# Interface edits in a minibinder against the RsbRD N-terminal domain-containing protein

The target is the RsbT co-antagonist protein RsbRD N-terminal domain-containing protein from Desulfoluna.

Target sequence: MGIYKHLDNHAKEIIKAWTARFAGSYSSDGSRFIMKEQDPFNNPIGAMAKEGFTDVFALLAGKNEPDPEVLRQKLDPVIRLRAVQAFVPSEGVAFVFPLKTVVKEALKKEIKEGKVTQKDLDGFYNRVDQLSLAAFDIYMACREQIYRLRASEVRTRTLNILKNKDILCEVPEVGTEILPHDVYKNGGFEKSDDDPDRGL

Starting binder sequence: SSDKKFRVKVSVYNKDGTPNPKKAEKVARNAPDDPAIMAARDAAISAVAETGKVESVYLPGEDDDGNPVTVTVTAKEIN

Modelled complex:
Amino acid sequence: MGIYKHLDNHAKEIIKAWTARFAGSYSSDGSRFIMKEQDPFNNPIGAMAKEGFTDVFALLAGKNEPDPEVLRQKLDPVIRLRAVQAFVPSEGVAFVFPLKTVVKEALKKEIKEGKVTQKDLDGFYNRVDQLSLAAFDIYMACREQIYRLRASEVRTRTLNILKNKDILCEVPEVGTEILPHDVYKNGGFEKSDDDPDRGL
Amino acid sequence: SSDKKFRVKVSVYNKDGTPNPKKAEKVARNAPDDPAIMAARDAAISAVAETGKVESVYLPGEDDDGNPVTVTVTAKEIN
């Protein structure tokens, strides 16, 4: 009741600051691009991060403990991107921890006025700690899928080289999906030949 | 709604977050012969068809020097 209405009142400020901290984990030029470009078609990373942080924060700021599975679902796109970007695990998920500082700064007045207690903050910090554990689990699952893909590619490439040299060995396929469960499932096929960005 | 059309583009981002337009051009030029890129295209289109939003699929890649990059296939609906 107490802290959660104040989190909601400051939600836009908090999400903006958290997104800026996430962008700050990139170079100055990268951060500037991520924060500046508003068109999601031209800046999918920034758009995905802002949407993900909006959804995750709404769950964290709710009065009731968030459903862990829903929380993972909302966090997954951001962490999956970090895993694809090949950060070491700690760097890949470290953007979660600045949320503690961002919230403390946003609620500075309410804390000074006694409207938000240290016990309230500790309760929220525990939610951020659980988010970091979920982020780690998602990150490791994504890296495992990437490693499986690379193993499958190496086996396929080796077989092609042997066939081209008139040498054939049996190489077991390690079957992997390129994307775990995001492969197109609808049979519709519309194709645009007109793409100014040299799209597909 | 069954007559939707889509625009799709390939973007490539360096690990530092900056765009890599030279690599994006190479990936886009080779995309028809790259099953992973074509699968990502189809997945992005399917996601747009479900959500009505701009949707992206991210793939690992490397630049010409072997440094990691993110290959991003992004789709949107056009009217």
């Amino acid at each position: 009741m107490g802290i959660y209405k104040h989190l909601d009142n400051h939600a836009k400020e908090i999400i903006k600051a958290w997104t800026a901290r996430f962008a700050g984990s990139y170079s100055s030029d990268g951060s500037r691009f991520i924060m500046k470009e508003q068109d999601p078609f031209n800046n999918p990373i920034g758009a995905m991060a802002k949407e993900g942080f909006t959804d995750v924060f709404a769950l964290l700021a709710g009065k009731n403990e968030p459903d862990p599975e829903v929380l993972r679902q909302k966090l997954d796109p951001v962490i999956r991107l970090r895993a694809v970007q090949a950060f070491v695990p700690s760097e890949g998920v470290a953007f979660v921890f600045p949320l503690k500082t961002v919230v403390k700064e946003a609620l500075k007045k309410e804390i000074k006025e006694g409207k938000v207690t240290q016990k309230d903050l500790d309760g929220f910090y525990n939610r951020v700690d659980q988010l970091s554990l979920a982020a780690f689990d998602i990150y490791m699952a994504c890296r495992e899928q990437i490693y499986r893909l690379r193993a499958s590619e190496v086996r396929t490439r080796t077989l092609n080289i042997l066939k081209n040299k008139d040498i054939l060995c049996e190489v077991p396929e390690v079957g992997t999906e390129i994307l775990p469960h995001d492969v197109y499932k609808n049979g519709g096929f519309e194709k645009s030949d007109d793409d100014p960005d040299r799209g597909l | 709604s069954s007559d939707k059309k889509f625009r799709v583009k390939v973007s490539v981002y360096n690990k530092d977050g900056t765009p890599n337009p030279k690599k994006a051009e190479k990936v886009a030029r080779n995309a028809p012969d790259d099953p992973a890129i074509m699968a990502a295209r189809d997945a992005a289109i399917s996601a747009v068809a479900e959500t009505g939003k701009v949707e992206s699929v991210y793939l690992p890649g490397e630049d010409d020097d072997g440094n990691p990059v993110t290959v991003t296939v992004t789709a949107k609906e056009i009217n």

All structures, and the effects judged from their interfaces, are computational predictions rather than measurements.

## 1. A43K

A43K leaves computed binding about level with the starting design, which remains the incumbent. The alanine, in binder helix 2, rests against target V183, whereas lysine finds no stable partner. The binder shifts, and its V8, A31 and R41 leave target L200, suggesting that these contacts contribute little.

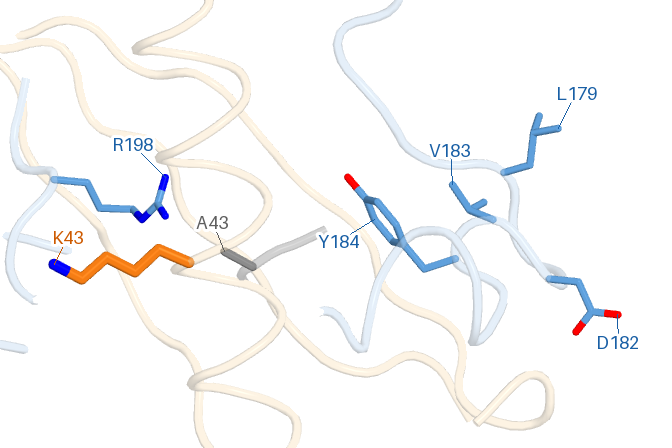
A43K near target D182, V183 and Y184, with the old side chain in gray, the new one in orange and target residues in blue. Only one of the repeated predictions is pictured each time, with dashes for its possible hydrogen bonds; the description keeps to bonds found in a majority of the models.

## 2. S56Y

S56Y, in binder strand 2, is predicted to impair binding and is dropped. Serine only grazes target P44, while tyrosine packs against both P44 and M48. The binder also moves and releases target L200. Despite its added contacts, the ring may be too bulky for the strand to sit comfortably.

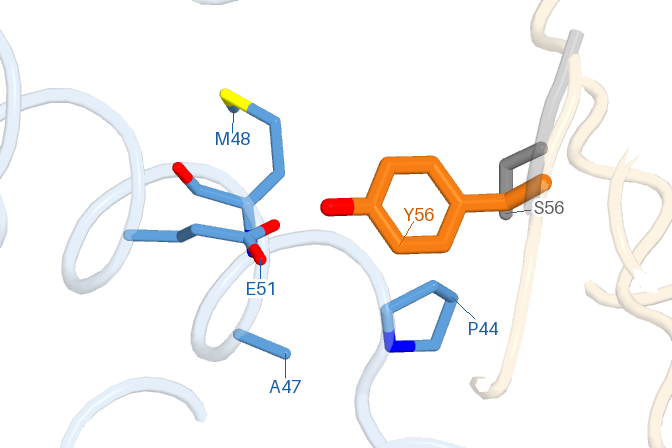
S56Y with target P44, A47, M48 and E51.

## 3. V57A

With V57A, the modelled interaction is essentially unchanged, and the incumbent stays. Neither side chain at this strand 2 position engages the target consistently. The contacts with target L200 again vanish as the binder shifts, at no evident cost.

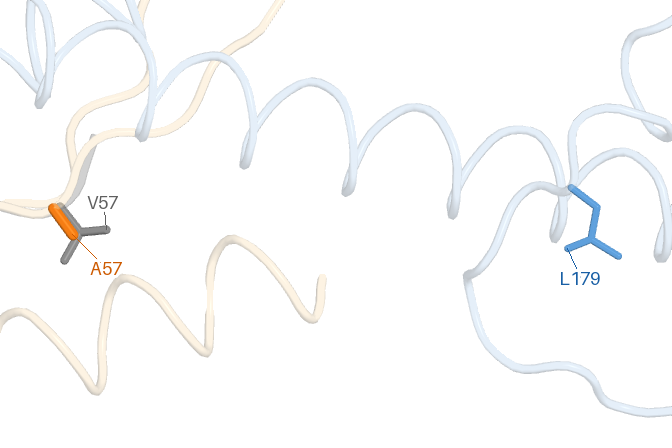
V57A with target L179.

## 4. A24L/I37F/S46I

Computed binding goes down with A24L/I37F/S46I, so none is kept. Binder position 24, in helix 1, has no regular partner before or after. In helix 2, I37 and S46 brush target L200 and N186, respectively, and their replacements lose those touches. Binder Y13 also comes off target P44, and binder A31 off target L200. The loss at P44 may matter, but no single edit can be blamed.

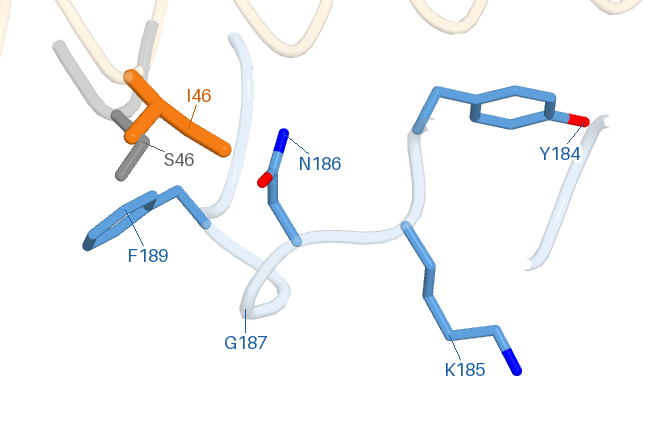
S46I with target Y184, K185, N186 and F189.

## 5. P21R

P21R is computed to be neutral and is not adopted. Neither proline nor arginine holds onto the target from this helix 1 site. The binder shifts away from target L200, which again appears dispensable.

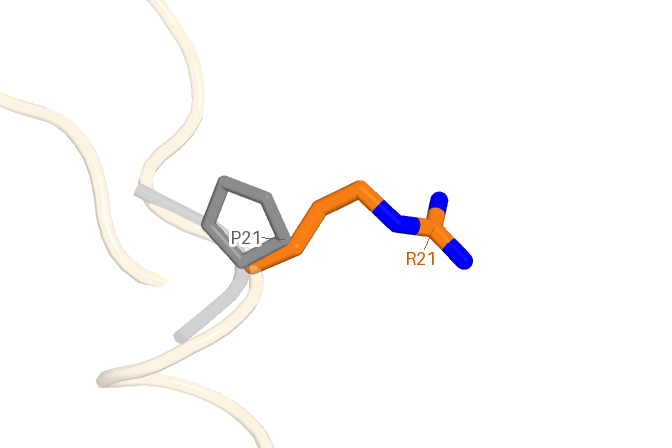
P21R, with no target residue near enough to draw.

## 6. K9T/E25S/P60F

The modelled interaction gets much weaker with K9T/E25S/P60F, and the incumbent stands. In binder strand 1, threonine preserves packing against target F41 but loses lysine's hydrogen bond to target N42. In strand 2, P60F trades target V84 for R150, while position 25 in helix 1 remains unengaged. The binder shifts and leaves target L200. Losing the hydrogen bond or the V84 contact could explain the decline, although the combination cannot separate them.

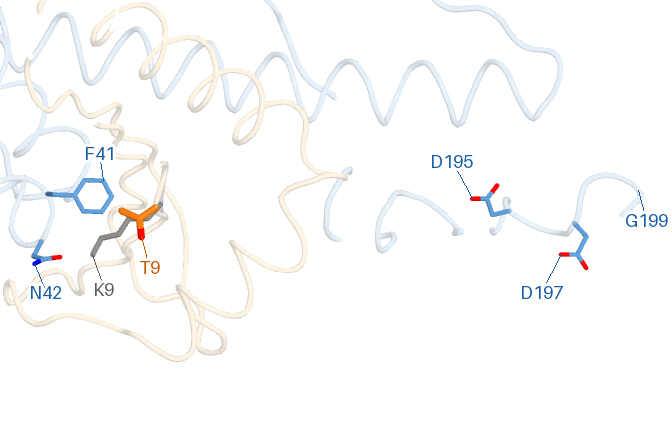
K9T with target F41, N42 and D195.

## 7. Y13F

Y13F is predicted to improve binding, and this design becomes the incumbent. The strand 1 ring keeps its contacts with target F33, P44 and I45, but loses the hydrogen bond to the backbone of target N42. The binder shifts and gives up target L200. This largely nonpolar patch may suit phenylalanine because burying a hydroxyl can cost more than its hydrogen bond repays.

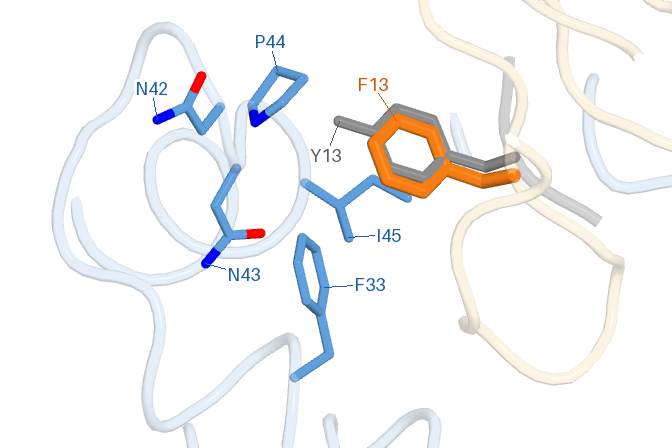
Y13F with target F33, N42, P44 and I45.

## 8. G17L

Added to the Y13F incumbent, G17L is computed to be unfavorable and is discarded. The loop glycine skims target Y26, G30, F33 and I34, whereas leucine presses against Y26, G30, I34 and I45. As the binder moves, its K15 loses a hydrogen bond to the backbone of target A86, and its D16 backbone loses its bonds to target S27. The added bulk probably displaces a loop that depends on precise hydrogen-bond geometry.

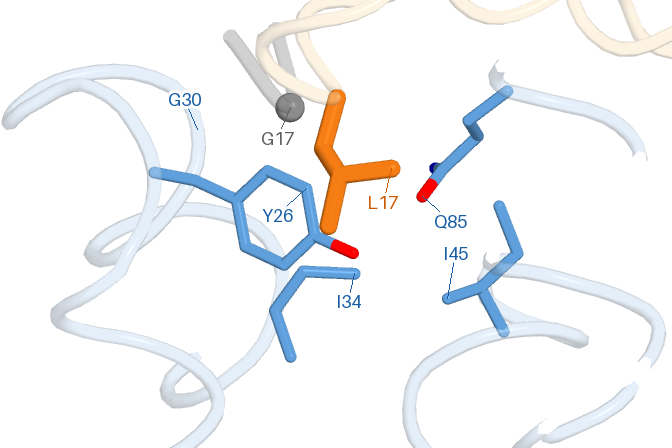
G17L with target Y26, G30, I34 and I45.

## 9. S56A

Computed binding goes up with S56A, which joins Y13F in the incumbent. Alanine sits against target P44, which serine hardly reaches. In the adjusted pose, binder K9 gains a hydrogen bond to the backbone of target F41 and binder Y58 meets target I45, although binder T72 loses its packing on P44. Taken with S56Y, this suggests that the site suits a small nonpolar group.

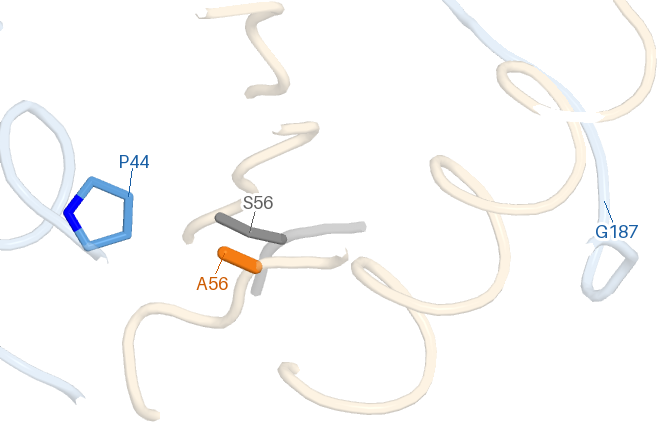
S56A with target P44 and G187.

## 10. K9I/M38H/G61W

K9I/M38H/G61W weakens the modelled interaction and is not retained. Binder I9 still lies against target F41, but the hydrogen bonds to F41 and N42 disappear. In helix 2, M38H exchanges target G188 and F189 for Y184, and W61 in strand 2 finds no lasting contact. The shifted binder brings its P60 to target I146 and its T74 to target P44, while its F13 leaves P44. Both designs that replace K9 lose predicted binding, which implicates the lysine without isolating it.

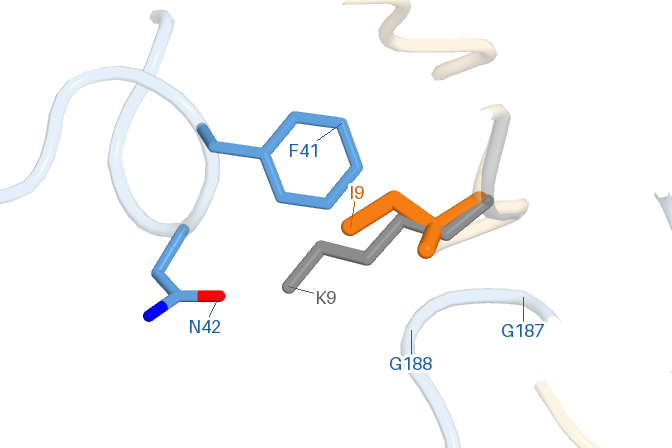
K9I with target F41 and N42, the old binder superimposed on the new pose.

## 11. Y58F/G61S/T72A

Y58F/G61S/T72A is computed to be favorable, and all three edits enter the incumbent. In binder strand 2, Y58 hydrogen-bonds to the backbone of target P44 and contacts target I45, L81 and V84. F58 lacks that bond and nestles among P44, I45, M48 and L81. Binder position 61 stays unengaged, and position 72 in strand 3 still just brushes P44. The pose changes, costing binder K9 its bond to the target F41 backbone. The parallel with Y13F suggests a better hydrophobic fit, though the gain belongs to the set as a whole.

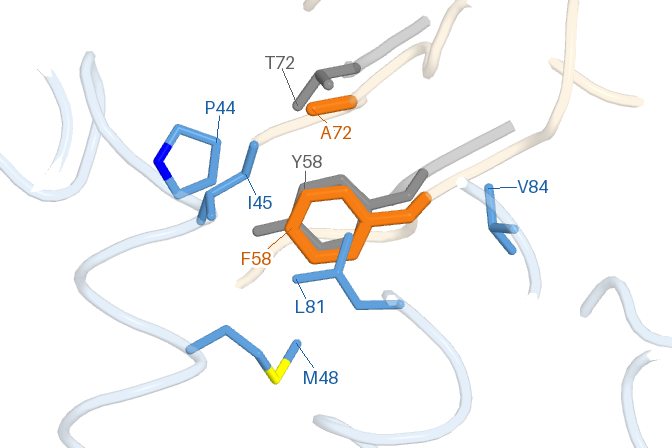
Y58F and T72A with target P44, I45, M48, L81 and V84.

## 12. M38Y

M38Y makes no appreciable difference to computed binding and is left out. In the current incumbent, this helix 2 methionine no longer has a consistent target partner, and tyrosine acquires none despite a shift in pose.

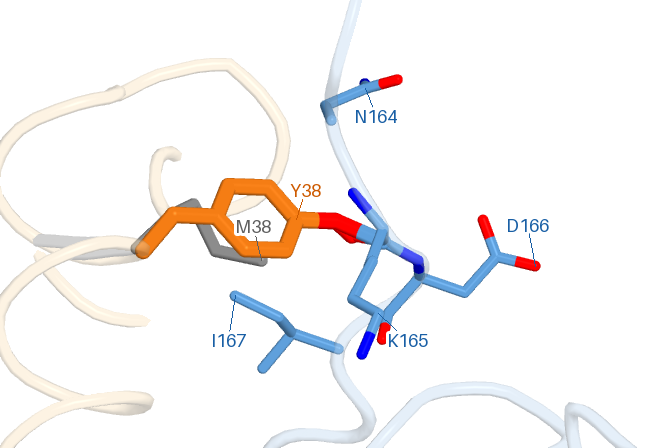
M38Y with target N164, K165, D166 and I167, the old binder superimposed on the new pose.

## 13. A36L

The modelled interaction holds steady with A36L, so the incumbent is unchanged. Leucine reaches from binder helix 2 to target L149, where alanine has no stable contact, and the binder shifts. The contacts do not explain why the extra packing brings no benefit.

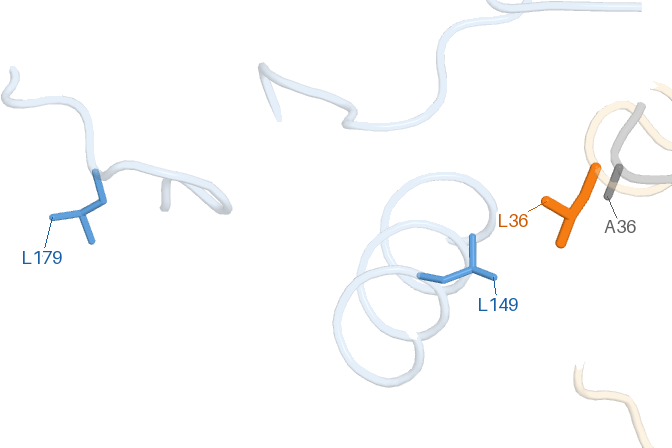
A36L with target L149 and L179.

## 14. P19W/L59W/K76W

P19W/L59W/K76W is predicted to impair binding severely and is rejected. The binder's loop residue P19 rests on target F33, but W19 merely grazes target D197. In strand 2, L59W swaps a light touch on target V84 for packing against L149 and L179, while K76W in strand 3 retains target F41. The binder moves, and its F13 also loses F33. Uncovering F33 is a plausible cause, although the three edits are not tested separately.

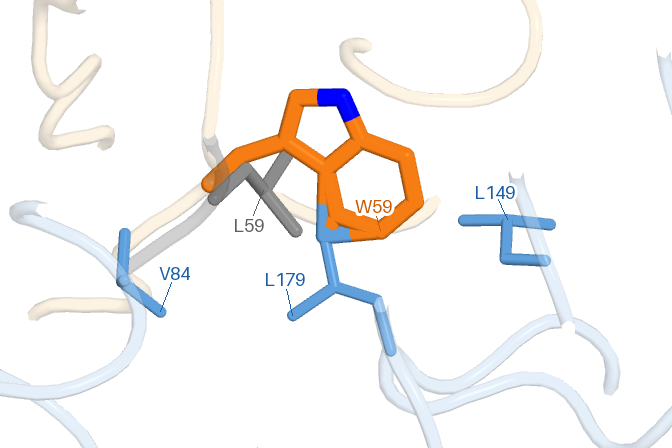
L59W with target V84, L149 and L179.

## 15. D16E

Computed binding stays about the same with D16E, which is not carried forward. The longer loop residue loses the side-chain hydrogen bond to target S27, yet keeps its packing and backbone hydrogen bonds there through a shift in pose. Together with G17L, this suggests that the backbone bonds matter more.

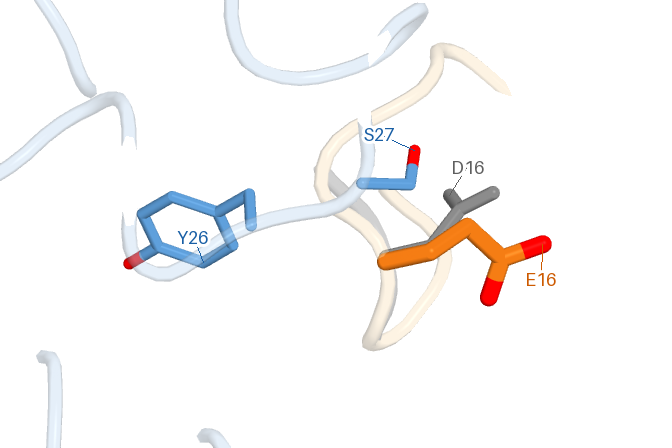
D16E with target Y26 and S27.

## The final design and what the predictions favor

The best design is design 11, carrying Y13F/S56A/Y58F/G61S/T72A. Its modelled interaction is much stronger than that of the starting binder, and its interface is predicted with confidence.

Final sequence: SSDKKFRVKVSVFNKDGTPNPKKAEKVARNAPDDPAIMAARDAAISAVAETGKVEAVFLPSEDDDGNPVTVAVTAKEIN

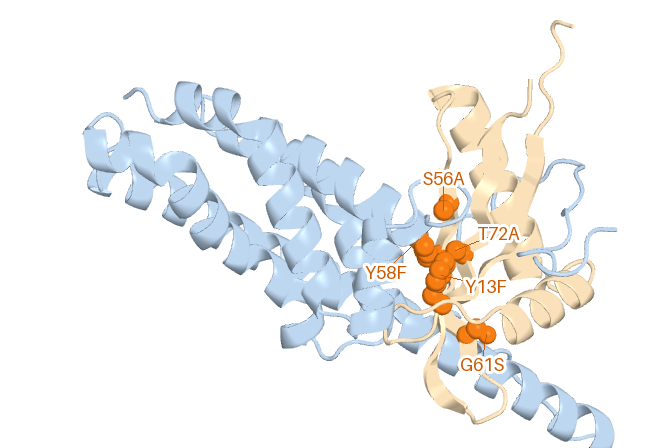
The final complex, with the target in pale blue, the binder in pale orange and side chains that differ from the start as orange spheres.

The predictions favor a binder that covers the hydrophobic surface formed by target F33, P44, I45, M48 and L81. Phenylalanine suits binder position 13 and probably 58, alanine suits 56, and binder P19 adds cover for F33. Around this core, binder R7, K9, V54, T74 and K76 gather on target F41, binder P60 and T70 meet target V84, and binder K53 forms a salt bridge with target E51.

The models also appear to favor lysine at binder position 9, bonded to target N42, and glycine at 17, which leaves binder K15 and D16 bonded to target A86 and S27, respectively. Either acidic residue serves at 16. Contacts with target L149, V183 or L200 offer little predicted benefit. The changes to avoid are bulky side chains at binder positions 17 and 56 and, on the less certain evidence of combined edits, replacing binder K9 or uncovering target F33.